The target is a ribbon-helix-helix domain-containing protein from Alphaproteobacteria.

Target sequence: MSQTESSTGTSANPKARATMIKGALQKRSMRIAGHRTSLALEIEFWEALEKVARARGLSLPQMIASIDEGRAKDGPDASLASAVRVYVLKHRQ

Starting nanobody, numbered sequentially along the chain: QVQLQESGGGLVQAGGSLRLSCAASGSVSGILVMDWDRQAPGKQRELVATINSAGGTYYADSVKGRFTISRDNAKNTVYLQMNSLKPEDTAVYYCNAIRELSGGRVRRYWGQGTQVTVSS

Predicted complex (target, then binder):
């Protein structure tokens, strides 16, 4: 359990009590390549993506923009969320 | 536009060393990150090492302690010093850079690759 051994989720927060299912979706909105984008990923994927971005010295929006740019080359209809999950799976530490 | 040219690949015996170079030219202002990736036959491309504009570095676990990425800003060149090479390091090594564009956009640029072959 990443982060939970150190500090994450230690309080009796009602939100933590309401969902104890691993992989809970978290929606975030951010500006990607000049436009506002909403992206929902499982919390474990957000955490892994943040680690990858930090290791490469990119902000989270820059990391996602880089993934999105490569997705366009991989073909039409690929969702950004799917592309990000696949990226994380291939590049996580 | 950014052009990346790799050099320094070749054939080396296990335990040997090589130094790869990647010279960046063109619109090099705004480069945030330069990476070395590698791809062995039949395998997916993987990140090997990264260096950001502040000089921070990152290494894949498989190369930590053996490989060192560095940069010469005056020459717009990054290097990958590869020591204690193993047959498993055999791959085409690709330099790539992420450049910030206007409007918060980014673009990744790739070199053509340089072959590294480590014989047992």
């Amino acid at each position: 359990m990443s982060q939970t051994e150190s500090s994450t989720g230690t309080s009796a927060n009602p939100k933590a009590r309401a969902t104890m299912i691993k992989g809970a979706l978290q929606k975030r909105s951010m500006r990607i390549a000049g436009h506002r984008t909403s992206l929902a990923l499982e919390i474990e994927f957000w955490e892994a993506l943040e680690k990858v971005a930090r290791a490469r010295g990119l902000s989270l929006p820059q990391m996602i923009a880089s993934i999105d740019e490569g997705r366009a080359k991989d073909g039409p209809d690929a969702s950004l969320a799917s592309a990000v999950r696949v990226y994380v799976l291939k590049h996580r530490q | 536009q950014v052009q990346l040219q790799e050099s320094g690949g070749g054939l080396v015996q296990a335990g040997g060393s090589l130094r790869l170079s990647c010279a960046a030219s063109g619109s090099v202002s705004g480069i945030l990150v330069m990476d070395w990736d590698r791809q062995a036959p039949g395998k997916q491309r993987e990140l090997v090492a990264t260096i950001n504009s502040a000089g921070g570095t990152y290494y894949a676990d498989s190369v930590k302690g053996r490989f060192t990425i560095s940069r010469d800003n005056a020459k717009n060149t990054v290097y990958l010093q590869m020591n204690s090479l193993k047959p498993e390091d055999t791959a085409v090594y690709y330099c790539n850079a992420i450049r910030e564009l206007s409007g918060g956009r980014v673009r990744r640029y790739w070199g053509q690759g340089t072959q590294v072959t480590v014989s047992s």

Every structure and every effect on binding described here is computed, and none is measured.

What does L32I/G104R, with one swap in the binder's CDR1 and one in CDR3, do to the starting design?

Prediction: The variant ranks lower. Neither it nor the starting design can be placed reliably on the target, so contacts offer no explanation. The starting design remains the template, the design that receives the next swaps.

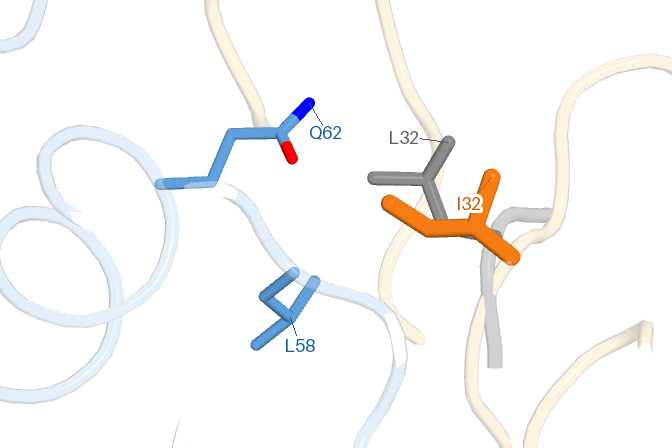
L32I near target Leu58 and Gln62, with the old side chain in gray, the new one in orange and target residues in blue. These views use one predicted model apiece and draw its polar contacts as dashes; the text follows the consensus of the predictions, so the two can differ.

How does V33A/I98W, also in CDR1 and CDR3, compare?

Prediction: Computed binding goes up, and this variant becomes the template. A defined interface now appears. The binder's Ala33 rests against target Arg56, while Trp98 lies against target Arg56, Leu58, Met63 and Tyr87. A broad aromatic ring suits both these hydrophobic side chains and the flat end of an arginine, and the smaller alanine may leave it room. The swaps come together, so neither can take the credit alone.

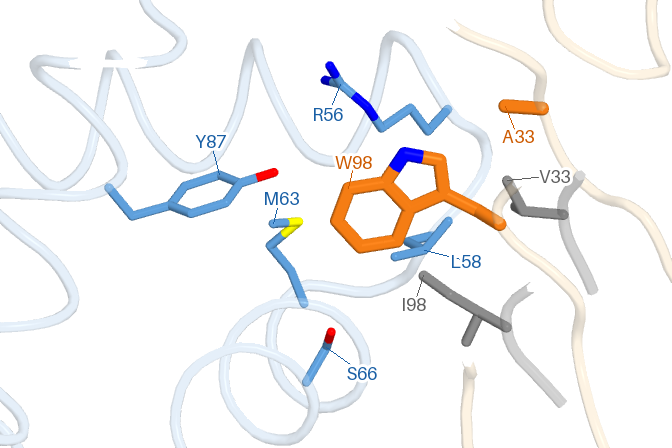
I98W and V33A with target Arg56, Leu58, Met63, Ser66 and Tyr87.

What happens when G103A adds a methyl group to CDR3?

Prediction: Predicted affinity is lower. The binder's Gly103 has no lasting contact with the target, yet with alanine the binding mode becomes uncertain. Contacts do not explain this, though the loop may need a backbone shape that glycine adopts more easily.

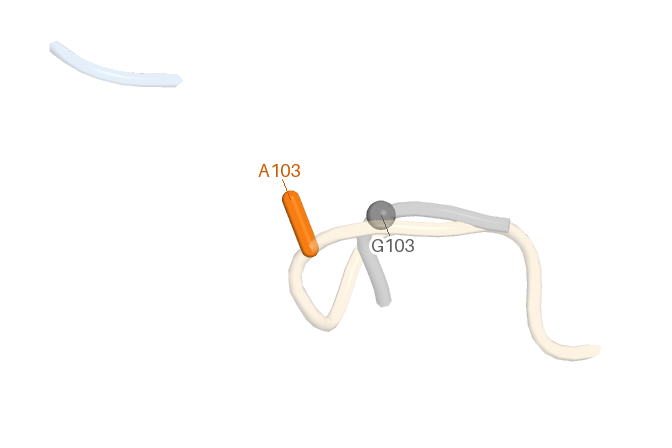
G103A, with no target residue near enough to draw.

What is the effect of an aromatic ring in CDR1, through L32F?

Prediction: A large predicted loss follows. The binder's Leu32 sits against target Leu58, a good hydrophobic match, whereas the phenylalanine variant finds no dependable placement. The ring is also hydrophobic, so its size or rigid shape is the likelier problem.

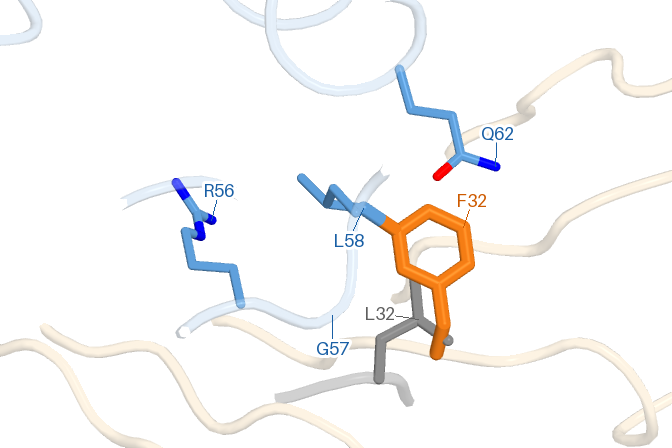
L32F beside target Arg56, Gly57, Leu58 and Gln62.

How does Y59F, which removes a hydroxyl from CDR2, fare?

Prediction: Computed binding is essentially unchanged. Neither tyrosine nor phenylalanine at this binder position stays in touch with the target, so the hydroxyl probably has little to do at the interface. The template keeps Tyr59.

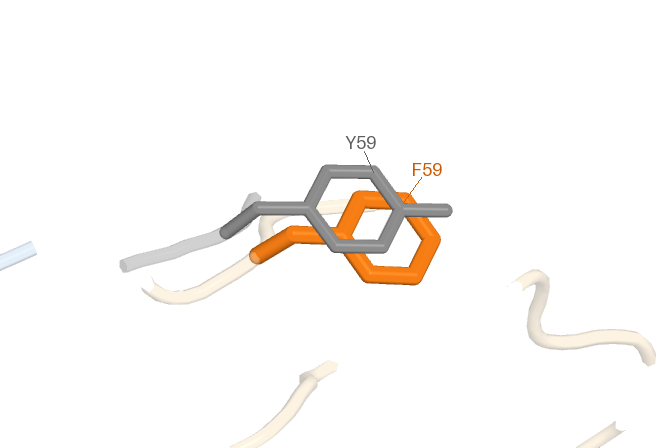
Y59F, with no target residue within drawing range.

What comes of E100N in CDR3?

Prediction: The variant ranks far lower. The binder's Glu100 forms a hydrogen bond with target Gln62, and with asparagine the complex is no longer well defined. Asparagine can form hydrogen bonds too, but it is shorter and neutral, so reach or charge may be what is missing.

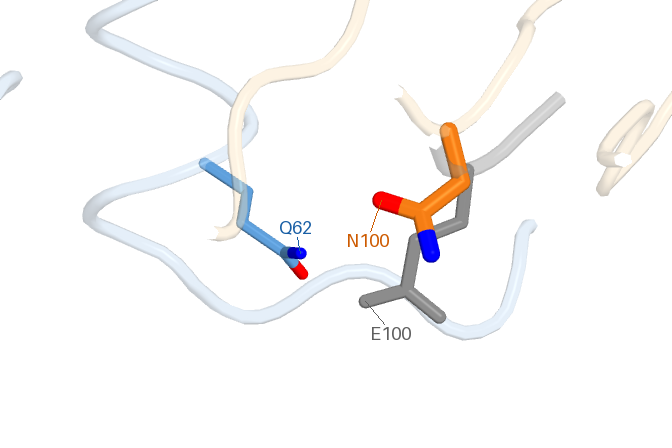
E100N and target Gln62.

Where does A33L, a larger side chain in CDR1, leave the design?

Prediction: Computed binding goes down sharply. The binder's Ala33 meets target Arg56 with only a methyl group, and the leucine variant has no settled position on the target. There seems to be too little space here for three more carbons.

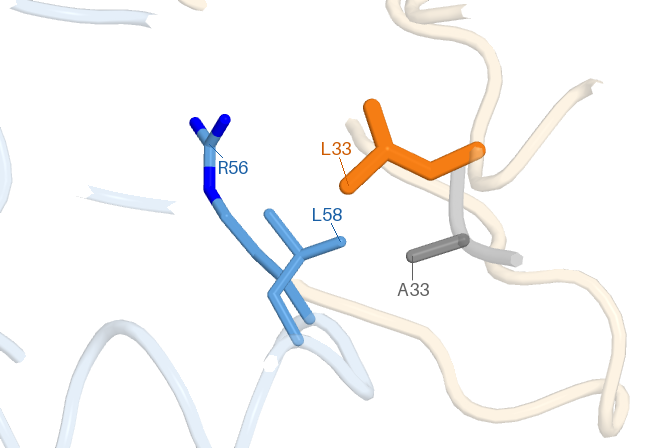
A33L next to target Arg56 and Leu58.

What does R108Q, which takes a positive charge out of CDR3, do?

Prediction: The result is a predicted loss. The binder's Arg108 only grazes target Ser66 and Tyr87, yet the arrangement becomes uncertain with glutamine. Such light contacts do not account for the outcome.

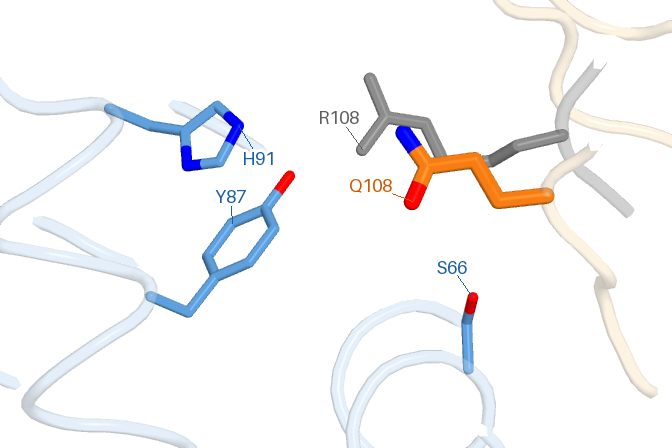
R108Q with target Ser66, Tyr87 and His91.

How does the binder respond to a pair of tyrosines, A33Y/W98Y?

Prediction: Predicted affinity is much lower. In the template, Ala33 and Trp98 both touch target Arg56, and Trp98 also covers target Leu58, Met63 and Tyr87. The variant cannot be placed reliably. Tyr33 may crowd the site, as Leu33 seems to, and Tyr98 offers a smaller ring, but the two effects cannot be separated.

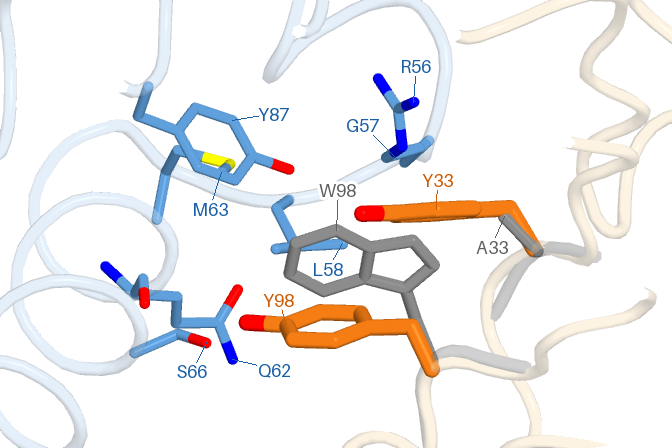
W98Y and A33Y laid onto the template's pose, with target Arg56, Gly57, Leu58, Gln62, Met63, Ser66 and Tyr87.

And what about W98H/G104E, both in CDR3?

Prediction: This variant ranks far lower, and its binding mode is unresolved. Histidine is smaller and more polar than Trp98, so it would cover less of the patch around target Leu58 and Met63. The binder's Gly104 makes a backbone hydrogen bond to target Gln62, which a side chain could disturb by reshaping the loop. Either swap, or both, may be responsible.

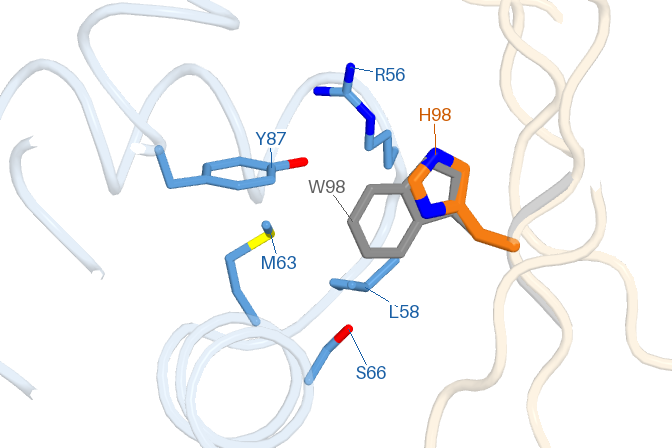
W98H laid onto the template's pose, with target Arg56, Leu58, Met63, Ser66 and Tyr87.

What follows from L32G/V106I, shrinking a CDR1 residue and enlarging one in CDR3?

Prediction: Computed binding goes down steeply. The binder's Leu32 and Val106 both lean on target Leu58, and Val106 also touches target Gln62. No clear complex emerges after the swaps. Glycine removes a hydrophobic side chain and isoleucine adds bulk to what may be a snug spot, though their shares of the loss are unknown.

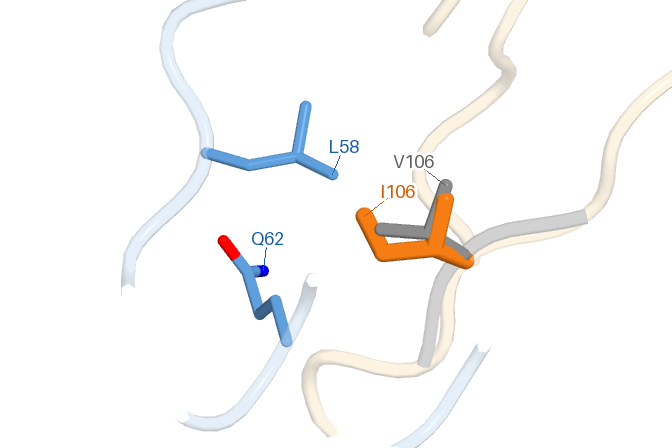
V106I laid onto the template's pose, beside target Leu58 and Gln62.

How does V106L do as a single swap?

Prediction: It brings a large predicted loss. Valine's fit against target Leu58 and Gln62 gives way to an uncertain placement. Leucine is one carbon larger and branches farther from the backbone, which suggests that binder position 106 needs a compact shape as well as hydrophobic character.

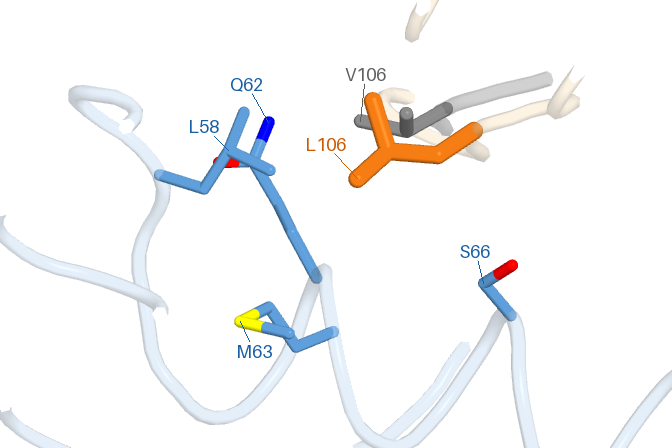
V106L among target Leu58, Gln62, Met63 and Ser66.

What happens with T50A in CDR2?

Prediction: Predicted affinity is far lower. The binder's Thr50 only brushes target Ala55, Arg56 and Gln93, but the alanine variant has no dependable position. These faint contacts hardly explain so large a drop. Threonine's hydroxyl or its branched shape may help organize this face of the binder.

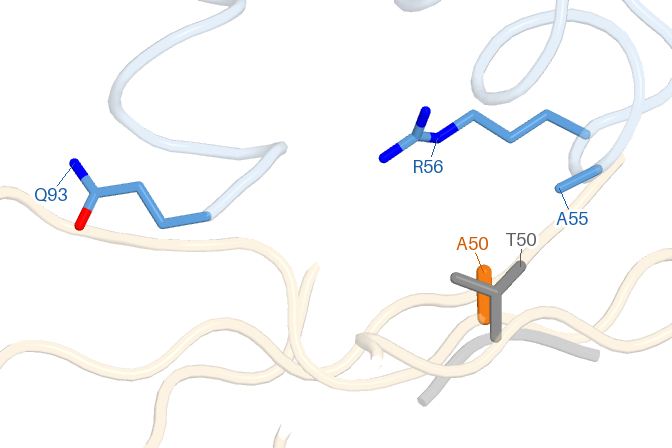
T50A with target Ala55, Arg56 and Gln93.

What is the outcome of D35S, at the end of CDR1?

Prediction: Computed binding goes up strongly, and the variant becomes the template. The binder's Asp35 forms a salt bridge with target Arg56, which Ser35 only just reaches. However, the binder shifts, and its framework residue Asp37 takes over the salt bridge. Leu32 gains contact with target Gln62, and Ala33 moves from target Arg56 to Gly57. The binder's Asn52 loses its contact with Arg56 and its hydrogen bond to the backbone of target Ala55.

The small, neutral serine probably lets Arg56 pair with a different aspartate in a better overall fit. An existing salt bridge need not be the best one available.

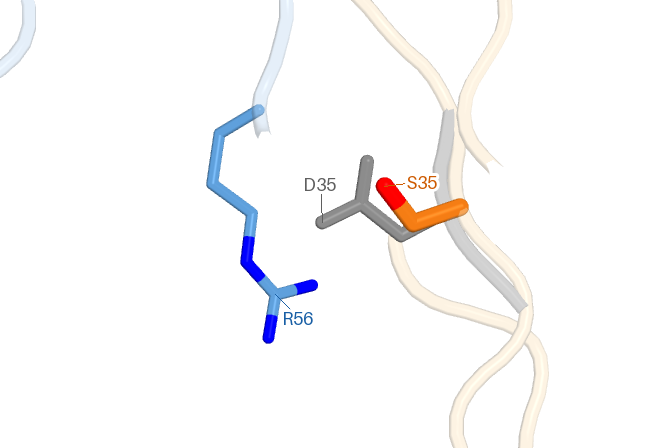
D35S and target Arg56, with the Asp35 binder laid onto the variant's pose.

On this template, what does R108H in CDR3 do?

Prediction: The variant ranks higher and is carried forward as the template. In the shifted arrangement, the binder's Arg108 lies close to target Arg56, positive charge beside positive charge. His108 is shorter, mostly neutral and only skims target Ser66. The binder's Ser35 gains a hydrogen bond to Arg56, while Ala33 loses its close contact with target Gly57.

Relief of repulsion is a plausible reason. Glutamine also removes the charge and ranks lower, but on the earlier template, so the benefit may depend on the shift or on histidine itself.

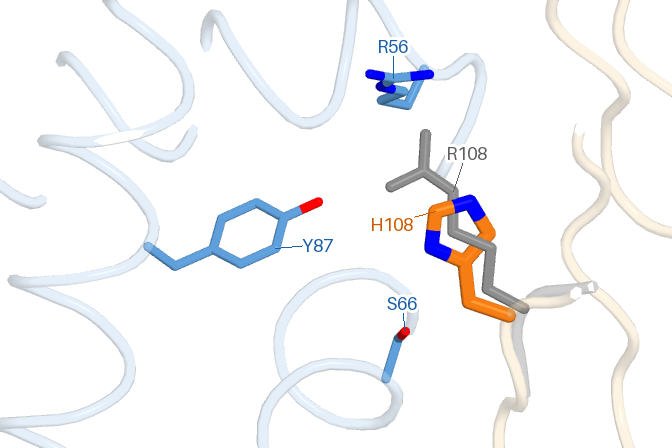
R108H with target Arg56, Ser66 and Tyr87.

How does A33V/R105D, spanning CDR1 and CDR3, turn out?

Prediction: There is a large predicted loss. The binder's Arg105 forms a salt bridge with target Glu69, and Asp105 instead puts a negative charge beside it. Val33 presses against target Gly57 and Leu58, which Ala33 touches only lightly. Elsewhere, the binder loses the Ser35 hydrogen bond to target Arg56, the Asn52 contact with target Gly57 and the backbone hydrogen bond from Gly103 to target Gly34. The charge reversal is a likely cause, but the bulkier valine may also push the partners out of alignment.

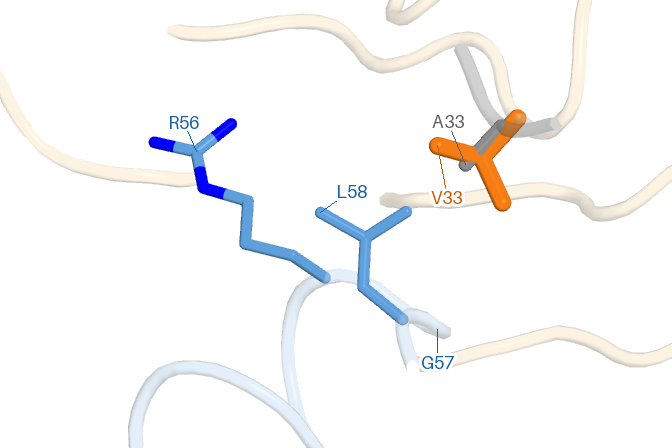
A33V near target Arg56, Gly57 and Leu58.

What does S35R in CDR1 bring?

Prediction: Computed binding goes down a long way. The binder's Ser35 hydrogen-bonds to target Arg56, and with arginine there is no trustworthy placement. A long, positive side chain would probably both crowd and repel Arg56. The template keeps Ser35.

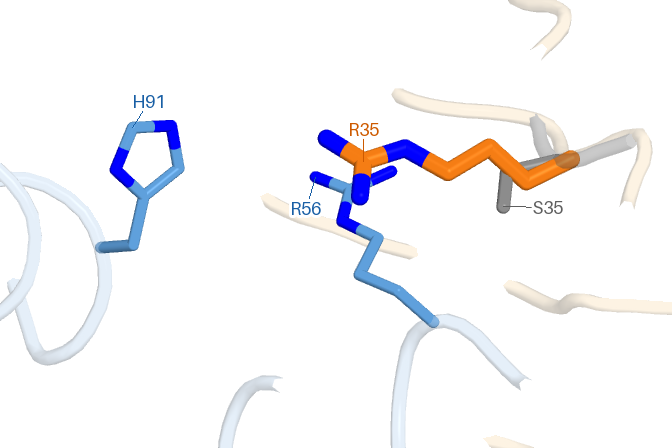
S35R laid onto the template's pose, with target Arg56 and His91.

The best design overall carries V33A/D35S/I98W/R108H. It ranks far higher than the starting design, and its interface is predicted with confidence.

Final sequence: QVQLQESGGGLVQAGGSLRLSCAASGSVSGILAMSWDRQAPGKQRELVATINSAGGTYYADSVKGRFTISRDNAKNTVYLQMNSLKPEDTAVYYCNAWRELSGGRVRHYWGQGTQVTVSS

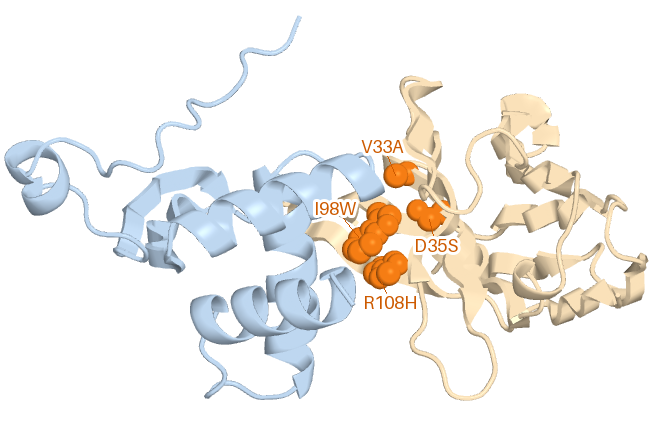
The whole final complex, with the target in pale blue, the binder in pale orange and the side chains that differ from the start as orange spheres.

The predictions favor a binder built around the target's helical Arg56. The binder's Asp37 supplies a salt bridge, Ser35 and Asn96 add hydrogen bonds, and Leu47, Thr50 and Trp98 enclose the side chain. Beside it, target Ala55 takes a backbone hydrogen bond from Thr50 and touches Leu47 and Tyr58, while target Gly57 meets Asn52.

They also favor closely fitted hydrophobic side chains: leucine at binder position 32 and a broad tryptophan at 98 against target Leu58, and a compact valine at 106 against target Gln62, Ala65 and Ser66. Target Glu69 is matched by the positive Arg105 and Arg107, although Arg107 also lies near the like charge of target Lys73. In CDR3, Glu100 is preferred to asparagine, and glycine to alanine at 103, where the backbone bonds to target Gly34.

The predictions argue against extra bulk at binder positions 32, 33 and 106, against either aspartate or arginine at 35, and against trimming Thr50. Smaller rings at 98 and an acid facing target Glu69 also look unfavorable, though each appears only alongside another swap. Around target Arg56, the favored pattern is one well-placed acid, small polar partners and no nearby positive charge.